Q: A loop phenylalanine sits amid the site on this target, deoxycytidine triphosphate deaminase. How does the starting minibinder meet it?

Target: MILTGREIKKNYRNGSIVITPFNEVNLEPNSYKFHLGDTISPYNCELIDAYNLDKRRKVEKIKIPEEGYVLHPRKFYLGCTFESMGSHLHACELYARFSTGSAGIFIQTSAPLGHTGAIIPWTLEIVVLQSIRIYVGMPIGKICFWKNFGEPDVYTGRYSNSKTMLYSLLTRNNP

Starting binder: FFLSPESQDIRMKSDLATLEDVLKNGTDELKKNHLEHVRSAIKQVDDPEKYQRELERIIRKYR

Folding the sequences together gives this model.
């Protein structure tokens, strides 16, 4: 069951949901509106090898200036949420979407499903179809929280990060 | 680290303030969870020792 904004607020106040920093004006009927962090990293790679994604190219981290930073089409950017977000009791989903004035911006979190207990700043994967100027702290998406059904699986740490993510994807769809 | 040092400071101060409130008024489970969260967050900032000292001060205050 998806939490209402009132239930998100209740769980923020009792510490079960962590959103830092928190501002009540960002609560929505079934979500919390989150914002762009203050750095952006353009991807400087002409070729990506699908079997070697961890190549040791350094992505330059740029502080977004007060006047904004222009993103360009056919480039890939990494950003982050300004907030650290998650829950000790709930799973969450992030809908990172910029809809105002543009049909040409796609923003995705690298892991849109947040496991119960994952309380992190979220990486944003950003592609644009047209040049757009972005600003620190602009609203960039929303997070919703889900009440878990069933007993949680025991997390022993014997899974790799990729195996761990796959296992969670498989289990969240089971009634 | 993805945020500037200034933005990291805002987040860390918010996390530490929340931890302090949980240590005053929270259940044992919430205290454990928030301590784990703050310790993990400290490892992800540019200057972990700055916030480690404040964490240790808070823990000592509510021991």
């Amino acid at each position: 069951m998806i939490l209402t904004g009132r239930e998100i607020k209740k769980n923020y106040r009792n510490g079960s949901i962590v959103i830092t920093p928190f501002n009540e004006v960002n609560l929505e009927p079934n979500s919390y509106k989150f914002h762009l962090g203050d750095t952006i990293s353009p991807y400087n790679c002409e070729l990506i090898d699908a079997y070697n994604l961890d190549k040791r190219r350094k992505v330059e981290k740029i502080k977004i200036p007060e006047e904004g930073y222009v993103l360009h089409p056919r480039k890939f950017y990494l950003g982050c949420t300004f907030e650290s977000m998650g829950s000790h009791l709930h799973a969450c989903e992030l809908y990172a979407r910029f809809s105002t004035g543009s049909a040409g911006i796609f923003i995705q979190t690298s892991a849109p499903l947040g496991h119960t207990g994952a309380i992190i700043p979220w990486t944003l994967e950003i592609v644009v179809l047209q040049s757009i100027r972005i600003y620190v702290g602009m609203p960039i998406g929303k997070i919703c929280f889900w009440k878990n059904f069933g007993e949680p699986d025991v997390y022993t740490g014997r899974y790799s990060n990729s195996k761990t993510m796959l296992y969670s994807l498989l289990t969240r769809n089971n009634p | 680290f993805f945020l500037s040092p200034e933005s990291q400071d805002i987040r860390m101060k918010s996390d530490l303030a929340t931890l302090e409130d949980v240590l005053k008024n929270g259940t044992d489970e919430l205290k454990k969870n928030h301590l784990e969260h703050v310790r993990s967050a400290i490892k992800q900032v540019d200057d972990p020792e700055k916030y480690q000292r404040e964490l240790e001060r808070i823990i000592r205050k509510y021991r």

A: The binder's N-terminal loop and first helix lie around the target's Phe82, while its second helix reaches the target's His88. All structures and binding outcomes here are computed estimates, and none has been measured. Mutations are in the binder and carry forward only when a variant becomes the running best.

Q: Is proline in place of Thr27, with leucine in place of Asn33, predicted to raise affinity?

A: Yes, predicted affinity improves, making this the running best. Pro27 brushes the target's Asn14 and Arg172, where threonine had no steady contact. Leu33 rests against the target's His88, as asparagine did. A stiffer loop or greasier packing could be responsible.

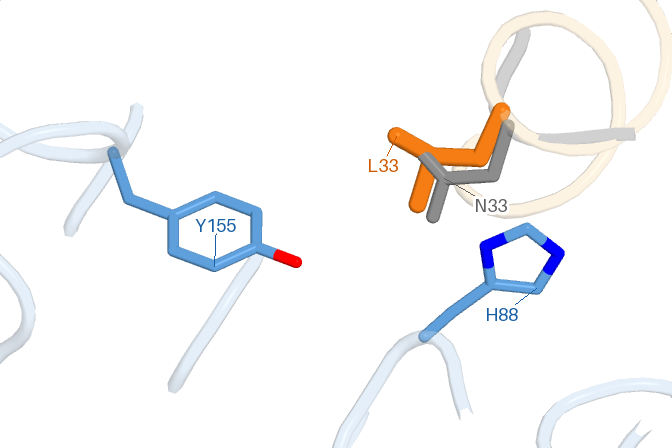
Leucine (orange) in place of Asn33 (gray), with target His88 and Tyr155 (blue). In every panel, a dashed line is a polar contact in that particular model; the discussion ignores those that don't recur across predictions.

Q: Could lysine in place of Arg53 give a tighter modelled hold?

A: No, the modelled hold stays similar. Neither side chain, on the third helix, steadily touches the target.

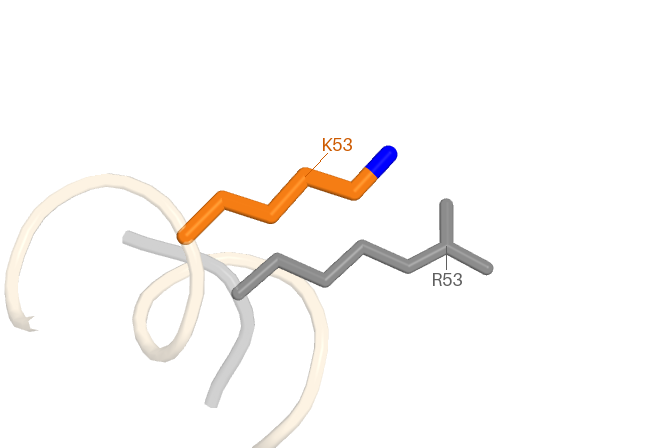
Lysine in place of Arg53, with no target residue near enough to draw.

Q: Is the variant with valine in place of Leu3 and threonine in place of Pro27 expected to bind less well?

A: Yes, weaker binding is predicted, with no reliable pose. Leu3 covered the target's Gly37, Cys80 and Phe82. Valine may be too short for that patch, though losing proline could also matter.

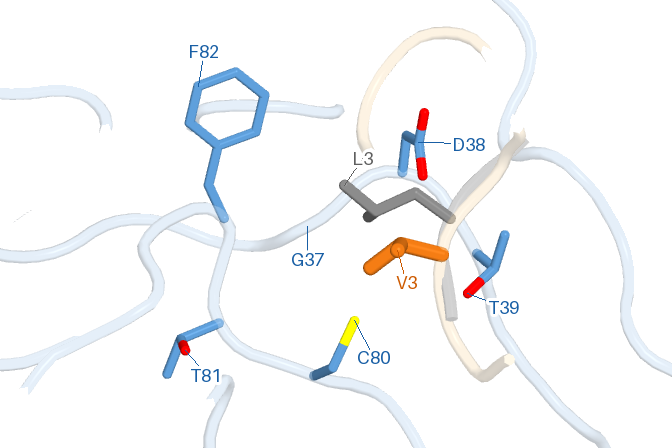
Valine in place of Leu3, with target Gly37, Cys80 and Phe82.

Q: Is aspartate in place of Ser7, with methionine in place of Val22, expected to make the binder stick better?

A: No, predicted binding worsens and the placement is uncertain. Ser7 hydrogen-bonded to the target's Asp38, which might repel another carboxylate. Val22 only grazed the target's Gly15, but its mutation may contribute.

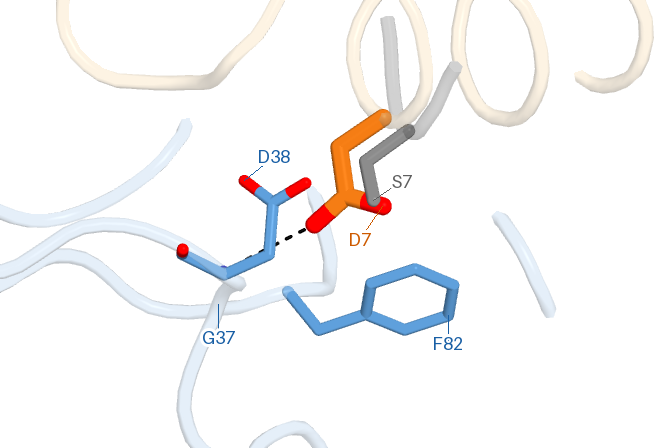
Aspartate in place of Ser7, with target Asp38 and Phe82.

Q: Is threonine in place of Ser14, with alanine in place of Leu30, a predicted gain in affinity?

A: No, computed affinity falls, and no dependable pose emerges. Ser14 lay against the target's Thr20 and Pro21, and Leu30 against its Ser16, His88 and Leu169. Threonine may crowd the first spot, or alanine underfill the second.

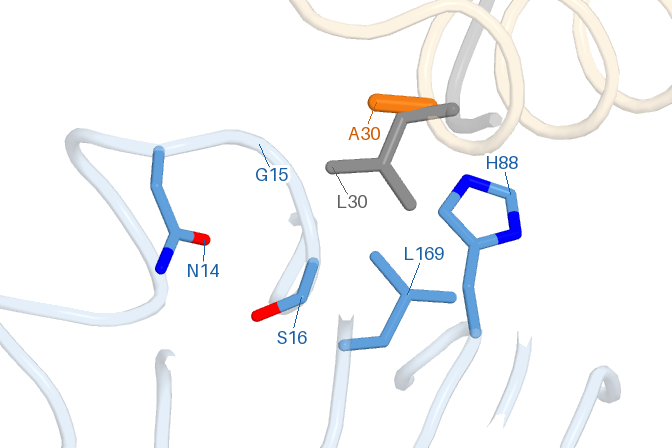
Alanine in place of Leu30, with target Ser16, His88 and Leu169.

Q: Could arginine in place of Leu3, with methionine in place of Arg11, tighten the modelled hold?

A: No, a far looser hold is predicted, with unresolved geometry. Possible costs are putting charge beside the target's Phe82 and removing the arginine that lay against its Ser84 and Pro121.

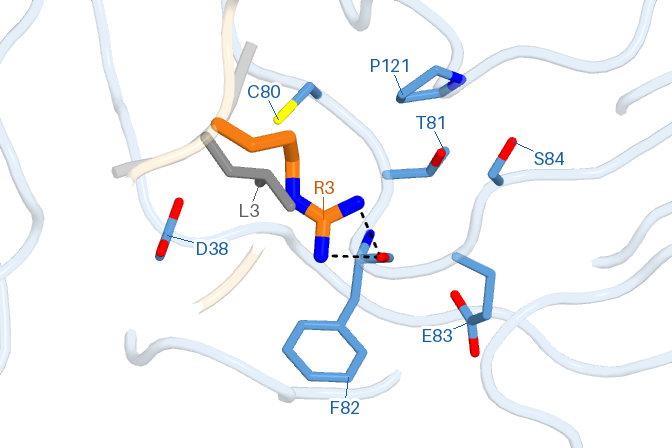
Arginine in place of Leu3, with target Cys80, Phe82 and Glu83.

Q: Would alanine in place of Glu36 weaken predicted binding?

A: No, comparable binding is expected. The second helix loses a salt bridge to the target's Arg158, suggesting that this pairing adds little.

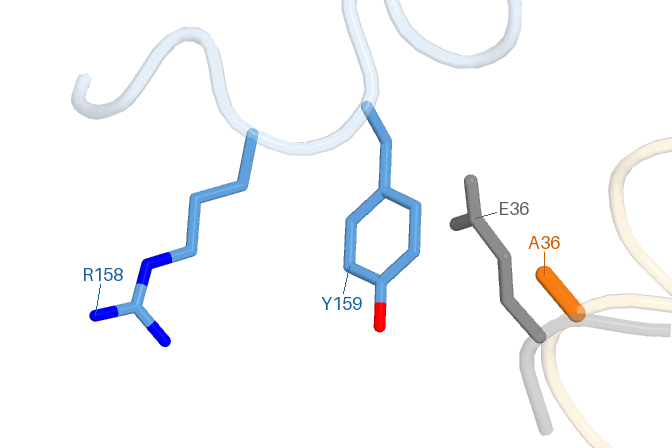
Alanine in place of Glu36, with target Arg158 and Tyr159.

Q: Is the binder expected to stick better with histidine in place of Ser7 and serine in place of Leu30?

A: No, modelled binding is worse, without a trustworthy pose. Histidine may be too bulky beside the target's Asp38, or serine too small to replace leucine against its Ser16 and His88.

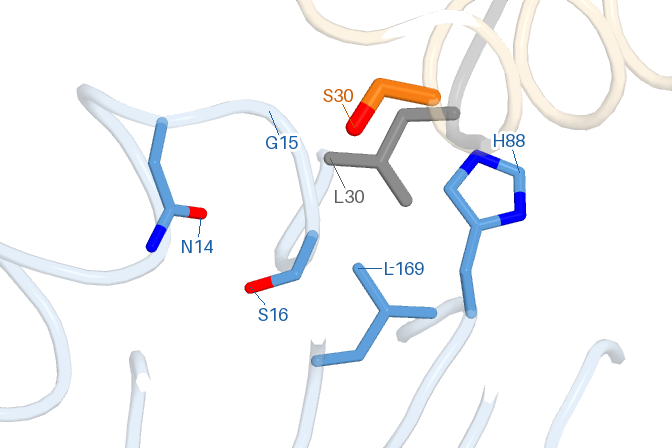
Serine in place of Leu30, with target Ser16, His88 and Leu169.

Q: Is tyrosine in place of Phe2 a predicted gain-of-affinity mutation?

A: No, predicted affinity is about unchanged. Both residues hydrogen-bond to the target's Thr39 through their backbone, so the added hydroxyl probably matters little. Elsewhere, the binder's Leu30 loses contact with the target's His88.

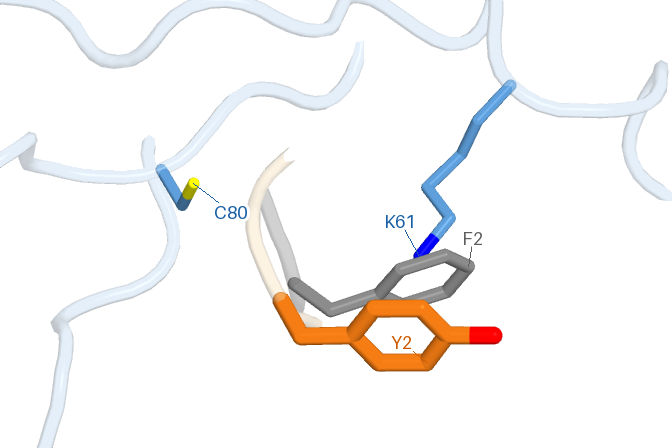
Tyrosine in place of Phe2, with target Lys61 and Cys80.

Q: Could histidine in place of Thr18, with glutamine in place of Ser40, give a tighter computed hold?

A: Yes, a far tighter hold is predicted, and this becomes the running best. Thr18 only skimmed the target's Thr20, whereas His18 lies against its Tyr12 and hydrogen-bonds to that residue's backbone. The binder's Arg11 gains a bond to the target's Thr81 backbone, and packing shifts around binder Val22 and Leu30. Position 40 makes no steady contact either way, so histidine's reach is the likelier cause, though it is not isolated.

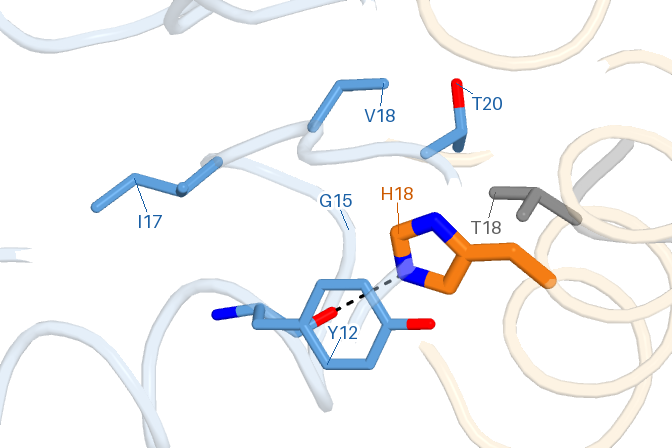
Histidine in place of Thr18, with target Tyr12, Val18 and Thr20.

Q: Is the variant with tryptophan in place of Arg11 and glutamine in place of Val22 expected to bind less well?

A: Yes, much weaker binding is predicted, with no settled placement. Arg11 hydrogen-bonded to the target backbone at Thr81 and Phe82, which a rigid indole probably cannot reproduce. Glutamine may also disturb valine's former contact with the target's Gly15.

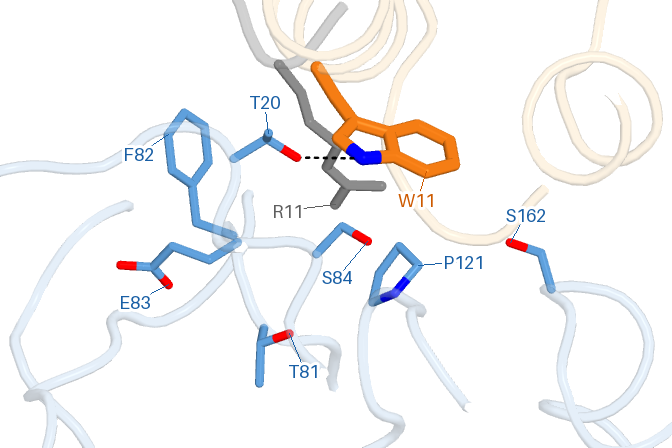
Tryptophan in place of Arg11, with target Thr81, Phe82 and Pro121.

Q: Is threonine in place of His18, with asparagine in place of Leu33, predicted to make it stick better?

A: No, computed binding is far worse. Thr18 loses the hydrogen bond to the target's Tyr12, while Asn33 keeps the target's His88 but loses its Met165 and Leu169. The binder's Gln40 remains, so it apparently cannot sustain the gain alone.

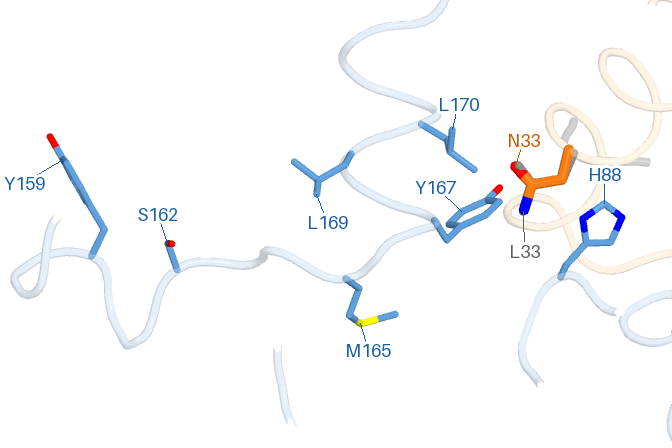
Asparagine in place of Leu33, with target His88, Met165 and Leu169.

Q: Does tyrosine in place of Ser14 raise computed affinity?

A: No, it reduces predicted affinity. Both touch the target's Pro21, but the binder's Arg11 loses its bond to the target's Thr81 backbone. The large ring may nudge the first helix out of position.

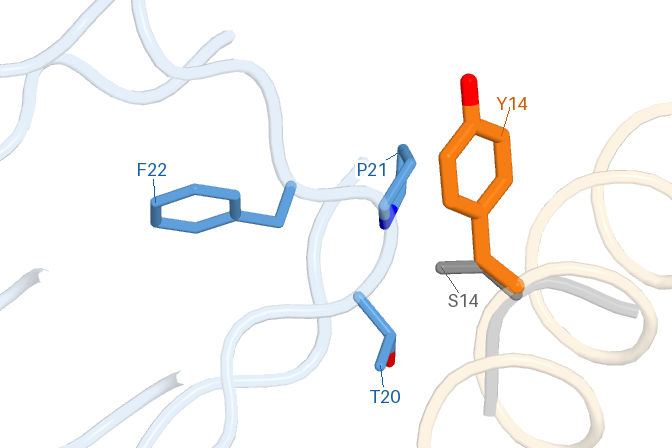
Tyrosine in place of Ser14, with target Thr20, Pro21 and Phe22.

Q: Could asparagine in place of His34 tighten the predicted hold?

A: Yes, the modelled hold is far tighter, making this the running best. Asparagine keeps histidine's hydrogen bond to the target's Gly15 backbone and nestles against that glycine instead of the target's Val18. The binder's His18 now meets that valine, and its Leu30 also reaches the glycine. The smaller side chain plausibly lets both helices fit more closely.

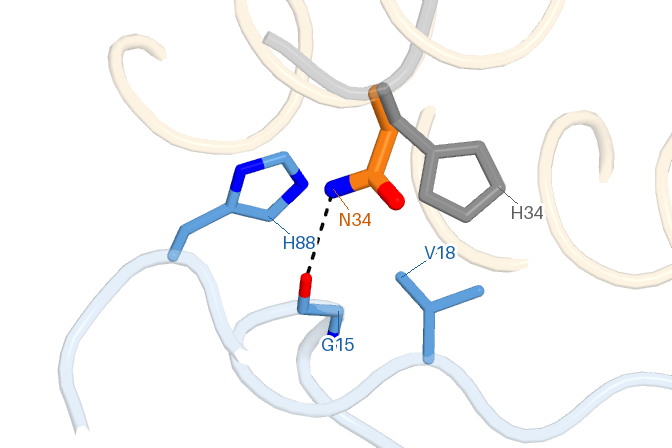
Asparagine in place of His34, with target Gly15, Val18 and His88.

Q: Would asparagine in place of Arg11, with glutamate in place of His37, be expected to weaken binding?

A: Yes, far weaker binding is predicted, and the pose is unreliable. Asparagine is probably too short for arginine's backbone bonds, while glutamate brings charge to where histidine met the target's nonpolar Val18 and Ile119. Either could explain the loss.

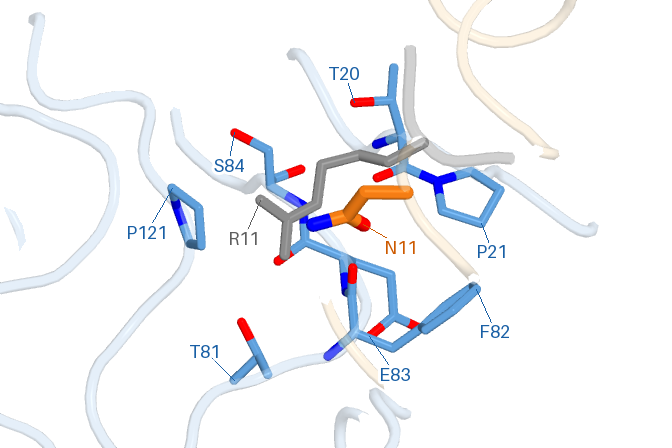
Asparagine in place of Arg11, with target Thr81, Phe82 and Pro121.

Q: Is phenylalanine in place of Leu30, with glutamine in place of Arg63, expected to make it stick better?

A: No, predicted binding stays roughly where it was. Phenylalanine covers the same target residues as leucine, Asn14 through Ser16 and His88. Position 63 has no lasting contact in either form.

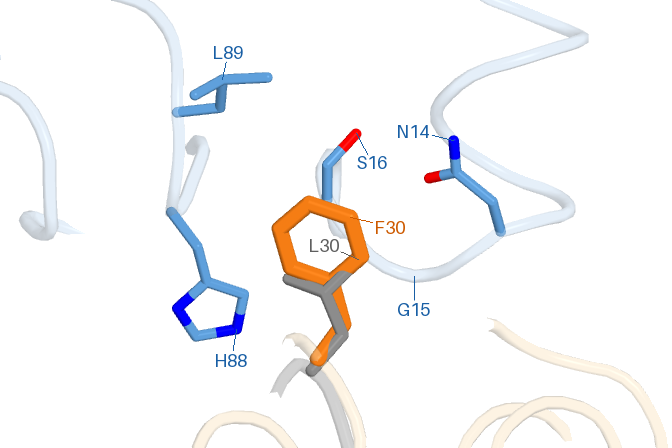
Phenylalanine in place of Leu30, with target Asn14, Gly15, Ser16 and His88.

Q: Which design is best overall?

A: The one carrying His18, Pro27, Leu33, Asn34 and Gln40. It has a confidently modelled interface and is predicted to bind far better than the start.

Final binder: FFLSPESQDIRMKSDLAHLEDVLKNGPDELKKLNLEHVRQAIKQVDDPEKYQRELERIIRKYR

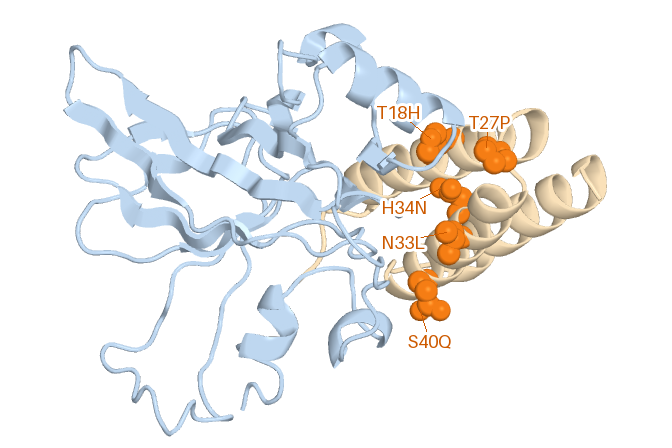
The final complex, with the target pale blue, the binder pale orange and the mutated side chains as orange spheres.

Q: What does this target want from a binder?

A: The predictions favor side chains that hydrogen-bond to its backbone: a long arginine at binder position 11 for the target's Thr81 and Phe82, histidine at 18 for its Tyr12, and a compact asparagine at 34 for its Gly15. Only the last benefit was isolated by a single mutation.

Around those bonds, they favor leucine at 3 against the target's Phe82, leucine or phenylalanine at 30 and leucine at 33 near its His88, and histidine at 37 against its Val18 and Ile119. Small serines suit position 7, beside the target's Asp38, and position 14, beside its Pro21.

They disfavor bulk at binder position 14. Paired mutations also caution, less conclusively, against replacing the binder's Arg11, shrinking position 30, or introducing charge at 3, 7 or 37. The mutations tried at 2, 36, 53 and 63 make little predicted difference.